The target is a cupin domain-containing protein from a Candidatus Bathyarchaeota archaeon.

Target sequence: MTLDFILDLQRWGGGEPTAVGEGHKFTYEGKFYSILYTRGGLFRGNHIHPVDQHTLLMKGMGRYVFKVNGENLDHVLVEGEILDVPAGVPHIFLPEEDCLTVEWWEGDFIAEEYDFPEFTVEINKRIEEFNQKVEELKHQKK

Starting minibinder sequence: KKMSEEEAKELMKAFVAAFKKMRKRVKKELKESGEEEAIDEFEKNFRKEMRPFFKIFYKIFGMDDSSDEIDELLEELMQ

A model of the two together, with the target as the first chain:
């Protein structure tokens, strides 16, 4: 499977691209699903959900970080693994390379934003570096 | 935890249903926009790209990811 096809699925499936990657979302038999491509070094989640989330890593490498009793708990996600993300627990997924994941919930998708401040600075720095490189390429073309 | 065979089957059914719905919608949109000649190309590209997606899925579950097994799934998608 190629990245170009995931972008095409998003176009035809009504998904919206984000700076962190691409996705395709749908409902089937009372469950909400997301098929997500996430660029390495960026993130998914940074959320709290009122229901359990289930996450499958189909391809790639990365880790989940949970906030439990004020402490960060890391879990390296293995290809083929289903990780359960308990309701009410803040979480963030941090891919080390480009990742393809599937997430699903019983019922509708509902998310509260949460911020893991120890990761926000690095993520913003990577976004700024990318934007700066794009501007540098434009100037080299002049 | 490892995904059970039952969980894998449910996820497979969900993907097949979603991609069939998307395929049918795109064909309808191409007809309605007067681009009916592009339908064959779309169908070929759809089949071509769905094959590696489901091959990853079969491999994760330790299923037989031979071309024959994937072809059967693709025939389901193309209905």
């Amino acid at each position: 499977m190629t990245l170009d096809f995931i972008l095409d699925l998003q176009r035809w499936g009504g998904g919206e691209p984000t700076a962190v990657g691409e996705g395709h979302k749908f409902t089937y038999e009372g469950k909400f699903y997301s098929i997500l491509y996430t660029r390495g070094g960026l993130f998914r989640g940074n959320h709290i959900h009122p229901v359990d989330q289930h996450t499958l890593l189909m391809k790639g490498m990365g880790r989940y970080v949970f906030k439990v009793n004020g402490e960060n708990l890391d879990h390296v996600l293995v290809e083929g693994e289903i990780l359960d993300v308990p309701a009410g627990v803040p979480h963030i997924f941090l891919p080390e390379e480009d990742c393809l994941t599937v997430e699903w919930w019983e019922g509708d998708f509902i998310a509260e934003e949460y911020d893991f401040p120890e990761f926000t600075v690095e993520i913003n720095k990577r976004i700024e570096e990318f934007n700066q490189k794009v501007e540098e390429l434009k100037h080299q073309k002049k | 935890k490892k995904m059970s065979e039952e969980e894998a089957k449910e996820l497979m059914k969900a993907f097949v249903a979603a991609f069939k719905k998307m395929r049918k919608r795109v064909k309808k949109e191409l007809k309605e926009s007067g681009e009916e000649e592009a339908i064959d190309e779309f169908e070929k590209n759809f089949r071509k790209e769905m094959r590696p997606f489901f091959k990853i899925f079969y491999k994760i579950f330790g299923m037989d990811d031979s071309s024959d097994e994937i072809d059967e799934l693709l025939e389901e998608l193309m209905q």

Every structure and effect described here is a computed prediction, and no binding measurements are involved.

We begin with S33E, in the binder's first helix, where Ser33 makes no lasting contact with the target. Predicted binding is essentially unchanged. The glutamate forms a salt bridge with the target's Arg11, but such a pair, if exposed to water, may gain little. The starting design remains our template, the best design so far, on which each mutant is built.

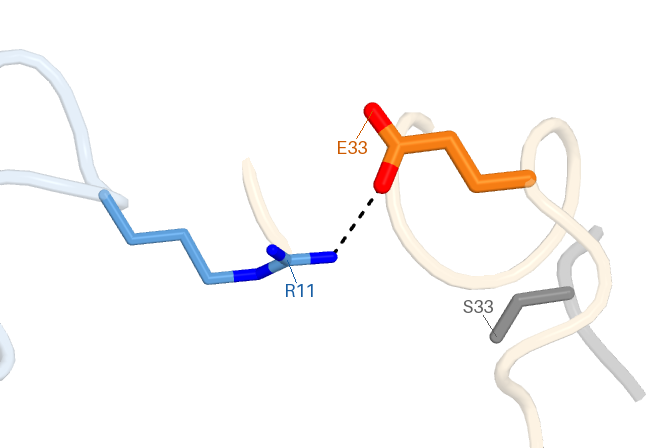
S33E beside the target's Arg11, with the old side chain in gray, the new one in orange and target residues in blue. Dashes in these pictures mark polar contacts in a single prediction; a bond that most other predictions lack is treated as absent in the text.

In the second helix, Ile60 rests against the target's Met58, and the replacement I60V shortens it by one carbon. This is computed to be unfavorable. The mutant cannot be placed reliably on the target, so we can only infer that isoleucine's extra reach matters. We keep Ile60.

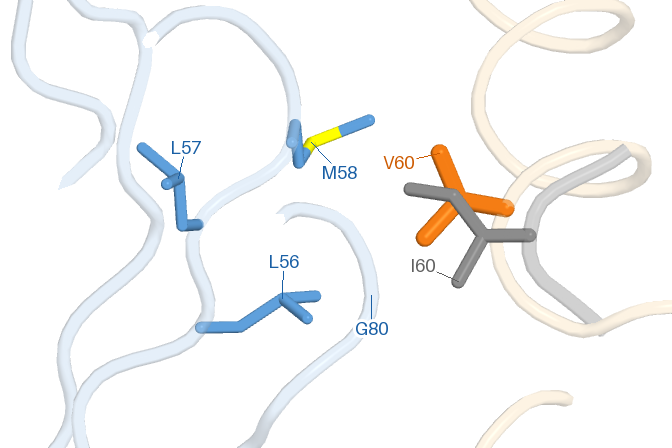
I60V with the target's Leu56, Leu57, Met58 and Gly80.

On the same helix, Glu49 only grazes the target's Thr2. With E49Q, predicted binding is improved. The glutamine hydrogen-bonds to the target's Asp8 and lies against Phe5 and Trp12, while the binder's Pro52 also reaches Phe5. A glutamate would probably repel Asp8, whereas an amide of similar size can donate a hydrogen bond to it. This mutant becomes the template.

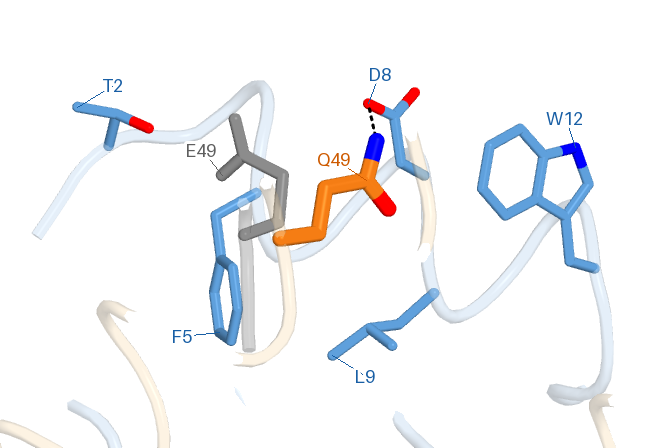
E49Q with the target's Thr2, Phe5, Asp8, Leu9 and Trp12.

Back in the first helix, Leu11 leans on the target's Tyr33, and L11E puts an acid in its place. Predicted binding is sharply reduced, and no dependable bound arrangement emerges. The likely cause is the cost of stripping water from a charge on a hydrophobic surface. Leucine stays.

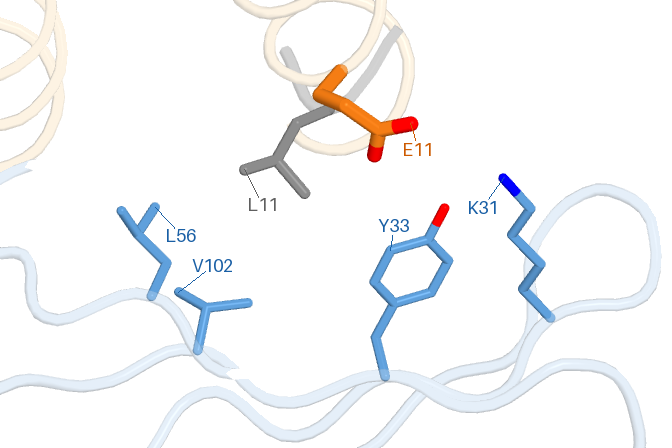
L11E, laid onto the template's pose, with the target's Lys31, Tyr33, Leu56 and Val102.

F19Y adds a hydroxyl to Phe19, a first-helix residue touching the target's Ile35. The replacement is computed to be about neutral. Tyrosine keeps Ile35, reaches the target's Leu9 and hydrogen-bonds to its His24. Elsewhere, the binder's Gln49 loses the target's Trp12, and its Ile60 loses the target's Gly80. Gains and losses may cancel, and the template stands.

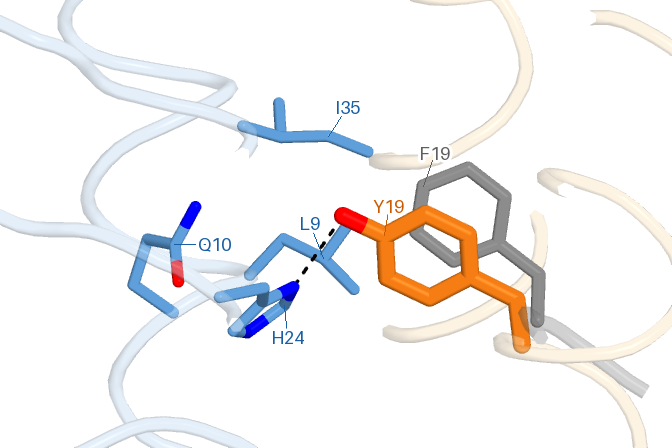
F19Y with the target's Leu9, Gln10, His24 and Ile35.

About a turn along, Met22 lies against the target's Trp12. When we look at M22I, predicted binding is reduced. Isoleucine meets the target's His24 instead, and the binder's Gln49 and Pro52 part from the target's Trp12 and Phe5, respectively. Looser packing around that end of the target may be responsible, so methionine is retained.

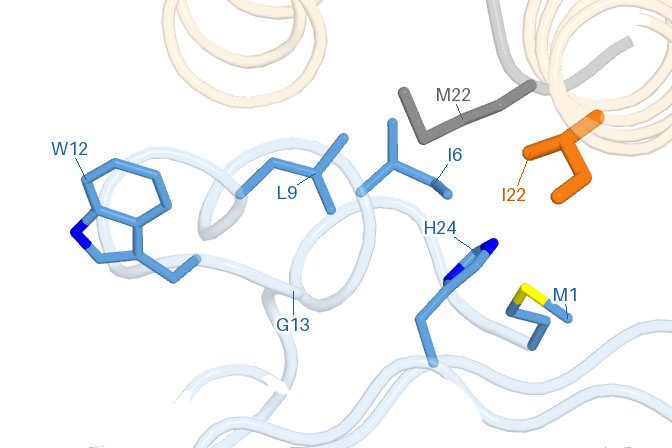
M22I with the target's Met1, Ile6, Leu9, Trp12, Gly13 and His24.

Now consider I56Q, in the second helix, where isoleucine makes a hydrophobic contact with the target's Met58. This replacement is computed to be favorable. Glutamine hydrogen-bonds to the backbone of Met58 and runs alongside the target's Lys59. The position apparently borders the hydrophobic patch, where an amide can satisfy an exposed backbone group. The template now carries E49Q/I56Q.

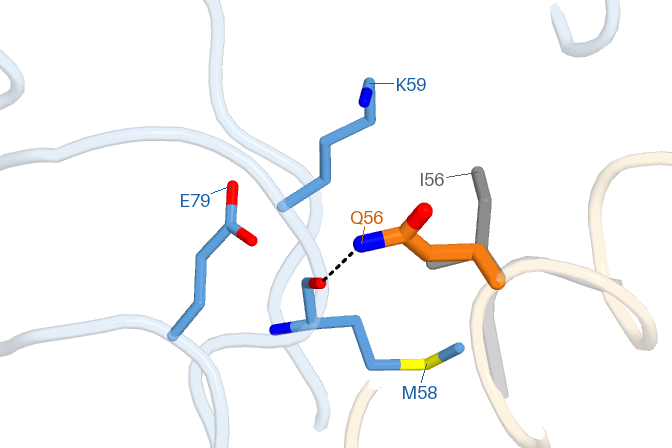
I56Q with the target's Met58, Lys59 and Glu79.

In the binder's opening loop, Lys1 forms a backbone-to-backbone hydrogen bond with the target's Ile82. K1S leaves predicted binding about unchanged. Serine makes the same bond, which needs no particular side chain. The binder's Arg25, Phe42 and Phe46 all lose the target's Trp12, without evident cost. The replacement is not adopted.

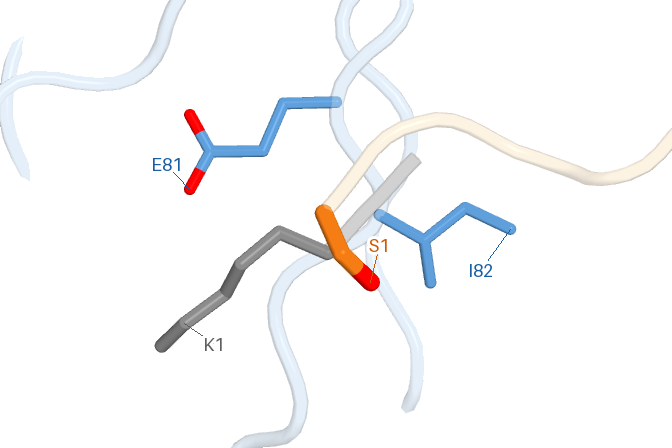
K1S with the target's Glu81 and Ile82.

Phe15, in the first helix, spans the target's Phe26, Ile35 and Val102. For F15M, predicted binding is essentially unchanged. Methionine holds only Ile35, although the binder's Gln56 picks up contact with the target's Met58. A flexible hydrophobic chain seems an adequate substitute for the ring, but the template keeps phenylalanine.

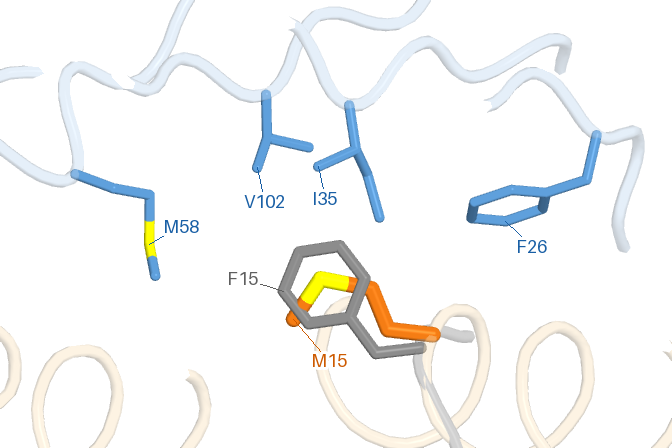
F15M with the target's Phe26, Ile35, Met58 and Val102.

Q56R returns us to the glutamine that bonds to the backbone of the target's Met58 and touches its Lys59. The change is computed to be unfavorable. Arginine touches both residues and forms a salt bridge with the target's Glu79, but it gives up the backbone bond and brings positive charge near Lys59. The binder's Phe46 and Gln49 also lose the target's Trp12. These costs presumably outweigh the salt bridge, and glutamine remains.

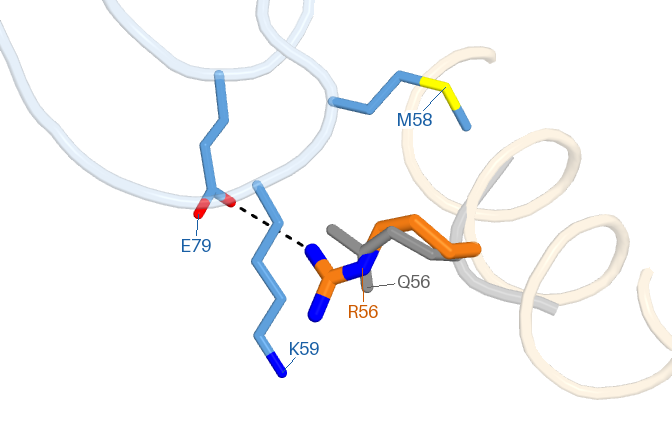
Q56R with the target's Met58, Lys59 and Glu79.

Ala18, in the first helix, sits against the target's Phe26, and A18L enlarges it. Predicted binding is greatly reduced. Leucine touches the target's His24 as well as Phe26, while at the target's Phe5 the binder's Met50 takes over from Pro52. These contacts do not explain so large a loss, though the branched shape may fit poorly. The mutant is set aside.

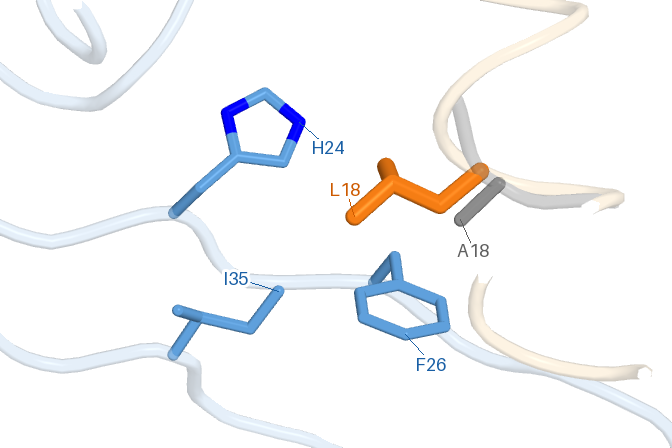
A18L with the target's His24, Phe26 and Ile35.

Phe53, in the second helix, nestles among the target's Phe5, Ile35, Met58 and Leu100. Adding a hydroxyl with F53Y is computed to be strongly unfavorable. Tyrosine retains only Leu100 of that group and meets the target's Met1, and the binder's Gln49 loses its hydrogen bond to the target's Asp8. This hydrophobic pocket probably has neither room nor a partner for the hydroxyl, so Phe53 stays.

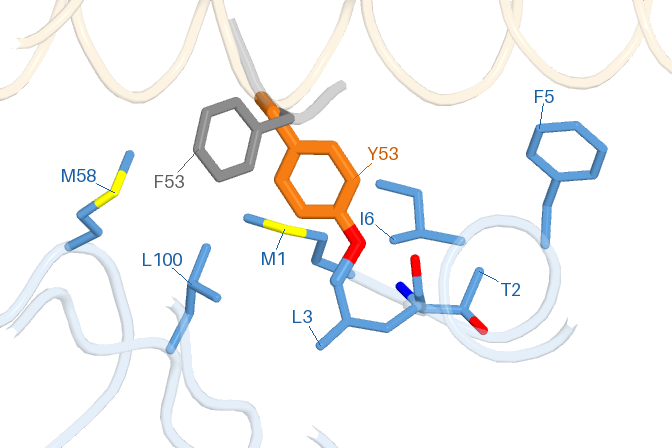
F53Y with the target's Met1, Thr2, Leu3, Phe5, Ile6, Met58 and Leu100.

F19Y comes up again, now on the template containing Gln56, where Phe19 touches the target's His24 and Ile35. Predicted binding is more or less unchanged. Tyrosine keeps both contacts and hydrogen-bonds to His24, while the binder's Pro52 leaves the target's Phe5. The bond may merely replace one to water, and we continue with phenylalanine.

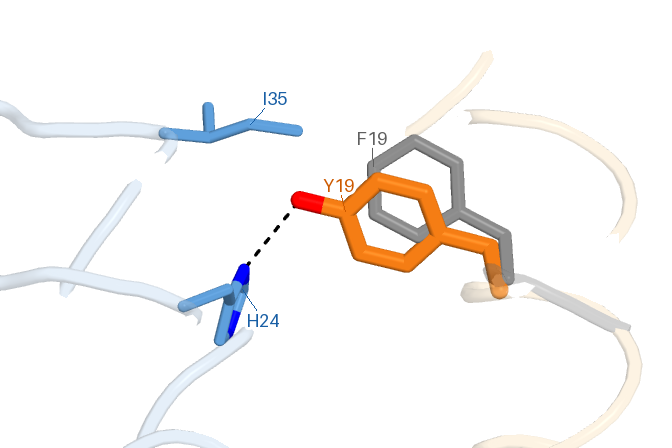
F19Y with the target's His24 and Ile35.

F53M offers a flexible chain in place of the ring held among the target's Phe5, Ile35, Met58 and Leu100. Here predicted binding is reduced. Methionine only brushes the target's Met1 and Met58, and the binder's Phe15, Gln49 and Pro52 lose contacts too. Taken with the tyrosine mutant, this suggests that the pocket needs both the shape and the nonpolar character of phenylalanine, which we keep.

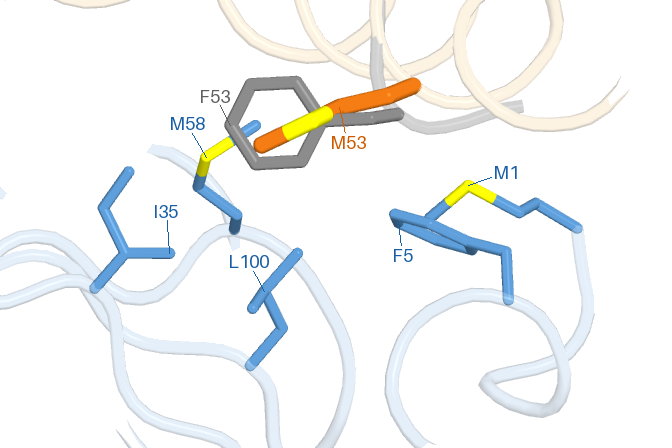
F53M with the target's Met1, Phe5, Ile35, Met58 and Leu100.

Earlier in the second helix, Phe42 rests on the target's Trp12. The replacement F42Q is computed to be unfavorable. Glutamine still reaches Trp12, but an amide is probably a poorer partner for the indole than an aromatic ring is. The binder's Lys59 also comes near the target's Lys59, pairing like charges. The template is left as it was.

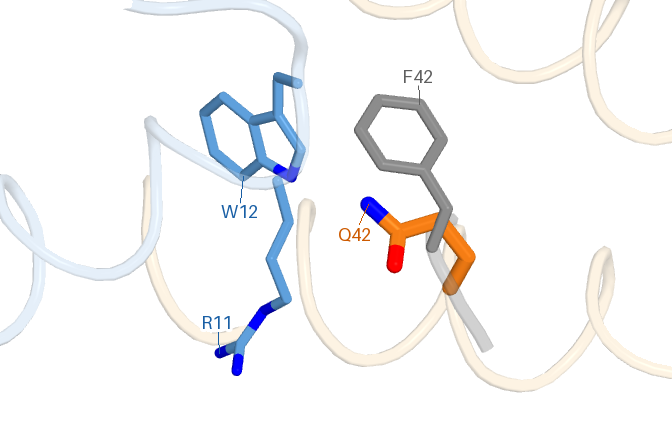
F42Q with the target's Arg11 and Trp12.

What about F42L, which puts a hydrophobic but nonaromatic side chain opposite the target's Trp12? Predicted binding is reduced. Leucine touches the target's Arg11 and Trp12, and around Trp12 the binder's Arg23 gains contact while Arg25 and Gln49 lose theirs. Both replacements at this position point to the value of the ring itself, and Phe42 is retained.

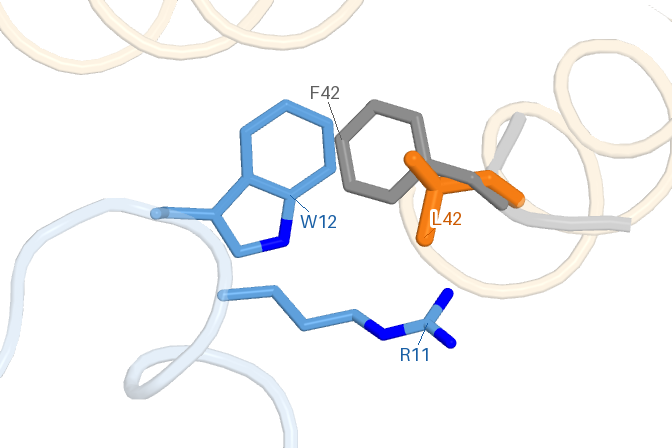
F42L with the target's Arg11 and Trp12.

With A18Y we revisit the alanine facing the target's Phe26. This one is computed to be favorable. Tyrosine lies against the target's Phe26 and His24 and hydrogen-bonds to the histidine. The binder's Lys13 gains the target's Tyr28, although its Met3, Phe15 and Arg25 each give up an interaction. Since leucine reaches the same target residues and fares badly, the benefit likely comes from the flat ring and its hydrogen bond rather than from bulk. Tyr18 joins the template.

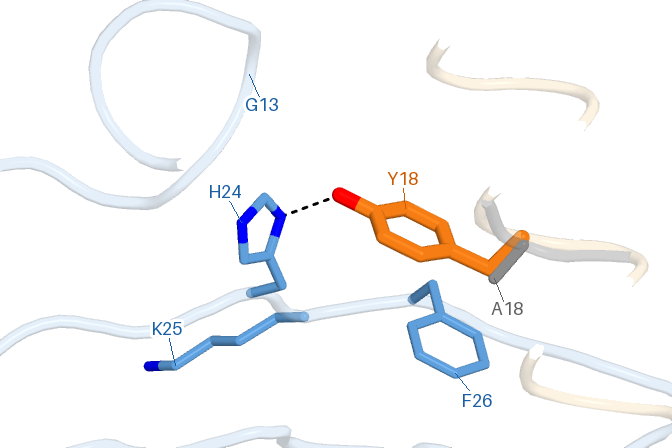
A18Y with the target's Gly13, His24, Lys25 and Phe26.

In this template, Met22 makes only glancing contact with the target's Leu9 and Trp12. M22Y is computed to be roughly neutral. Tyrosine settles against the target's His24, and the binder's Lys1 gains a salt bridge with the target's Asp84. Isoleucine also met His24, on an earlier template, so that contact alone does not explain either outcome. Methionine stays.

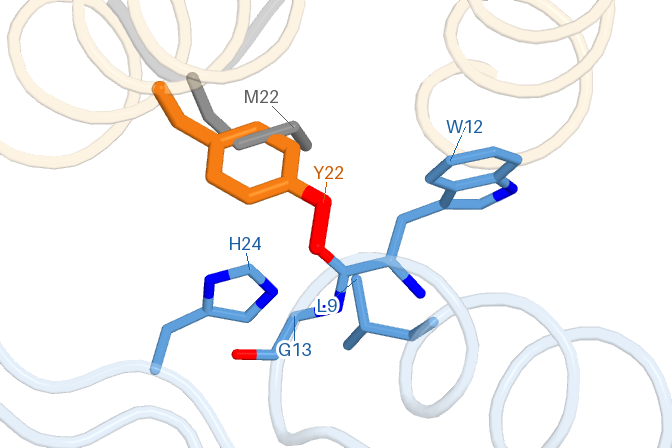
M22Y with the target's Leu9, Trp12, Gly13 and His24.

The best design overall therefore carries A18Y/E49Q/I56Q. Its predicted binding is greatly improved over the start, and its interface is modelled with confidence.

Final minibinder sequence: KKMSEEEAKELMKAFVAYFKKMRKRVKKELKESGEEEAIDEFEKNFRKQMRPFFKQFYKIFGMDDSSDEIDELLEELMQ

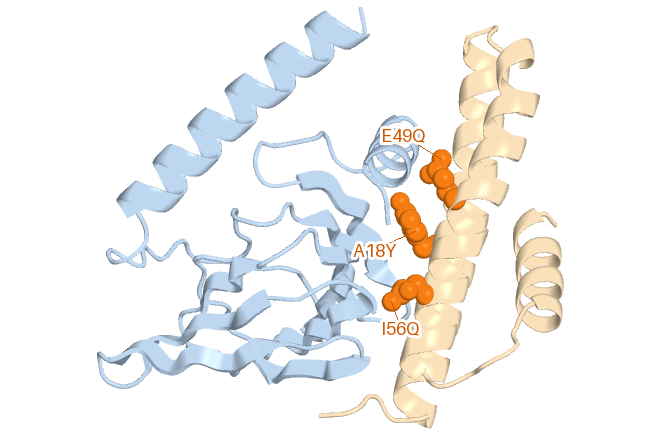
The final complex, with the target in pale blue, the binder in pale orange and the side chains that differ from the start as orange spheres.

So what does this target want? The predictions favor a hydrophobic center presented by both binder helices. Position 53 calls for phenylalanine, fitted among the target's Phe5, Ile35, Met58 and Leu100. Leucine at 11 covers the target's Tyr33 and Trp104, isoleucine at 60 reaches its Leu56, Met58 and Gly80, and phenylalanine at 42 meets its Trp12. Near the target's Ile35, the binder has more freedom, with methionine tolerated at 15 and tyrosine at 19.

Around that center, the predictions favor uncharged side chains that both make close contact and form a hydrogen bond. These are tyrosine at 18 for the target's His24 and Phe26, glutamine at 49 for its Asp8, and glutamine at 56 for the backbone of its Met58.

They disfavor, most strongly, glutamate at binder position 11, leucine at 18 and tyrosine at 53. It also appears best to avoid losing the ring at 42 or 53, shortening Ile60, putting isoleucine at 22, or placing like charges near the target's Asp8 and Lys59. And a new salt bridge, as binder positions 33 and 56 show, is not enough by itself to improve predicted binding.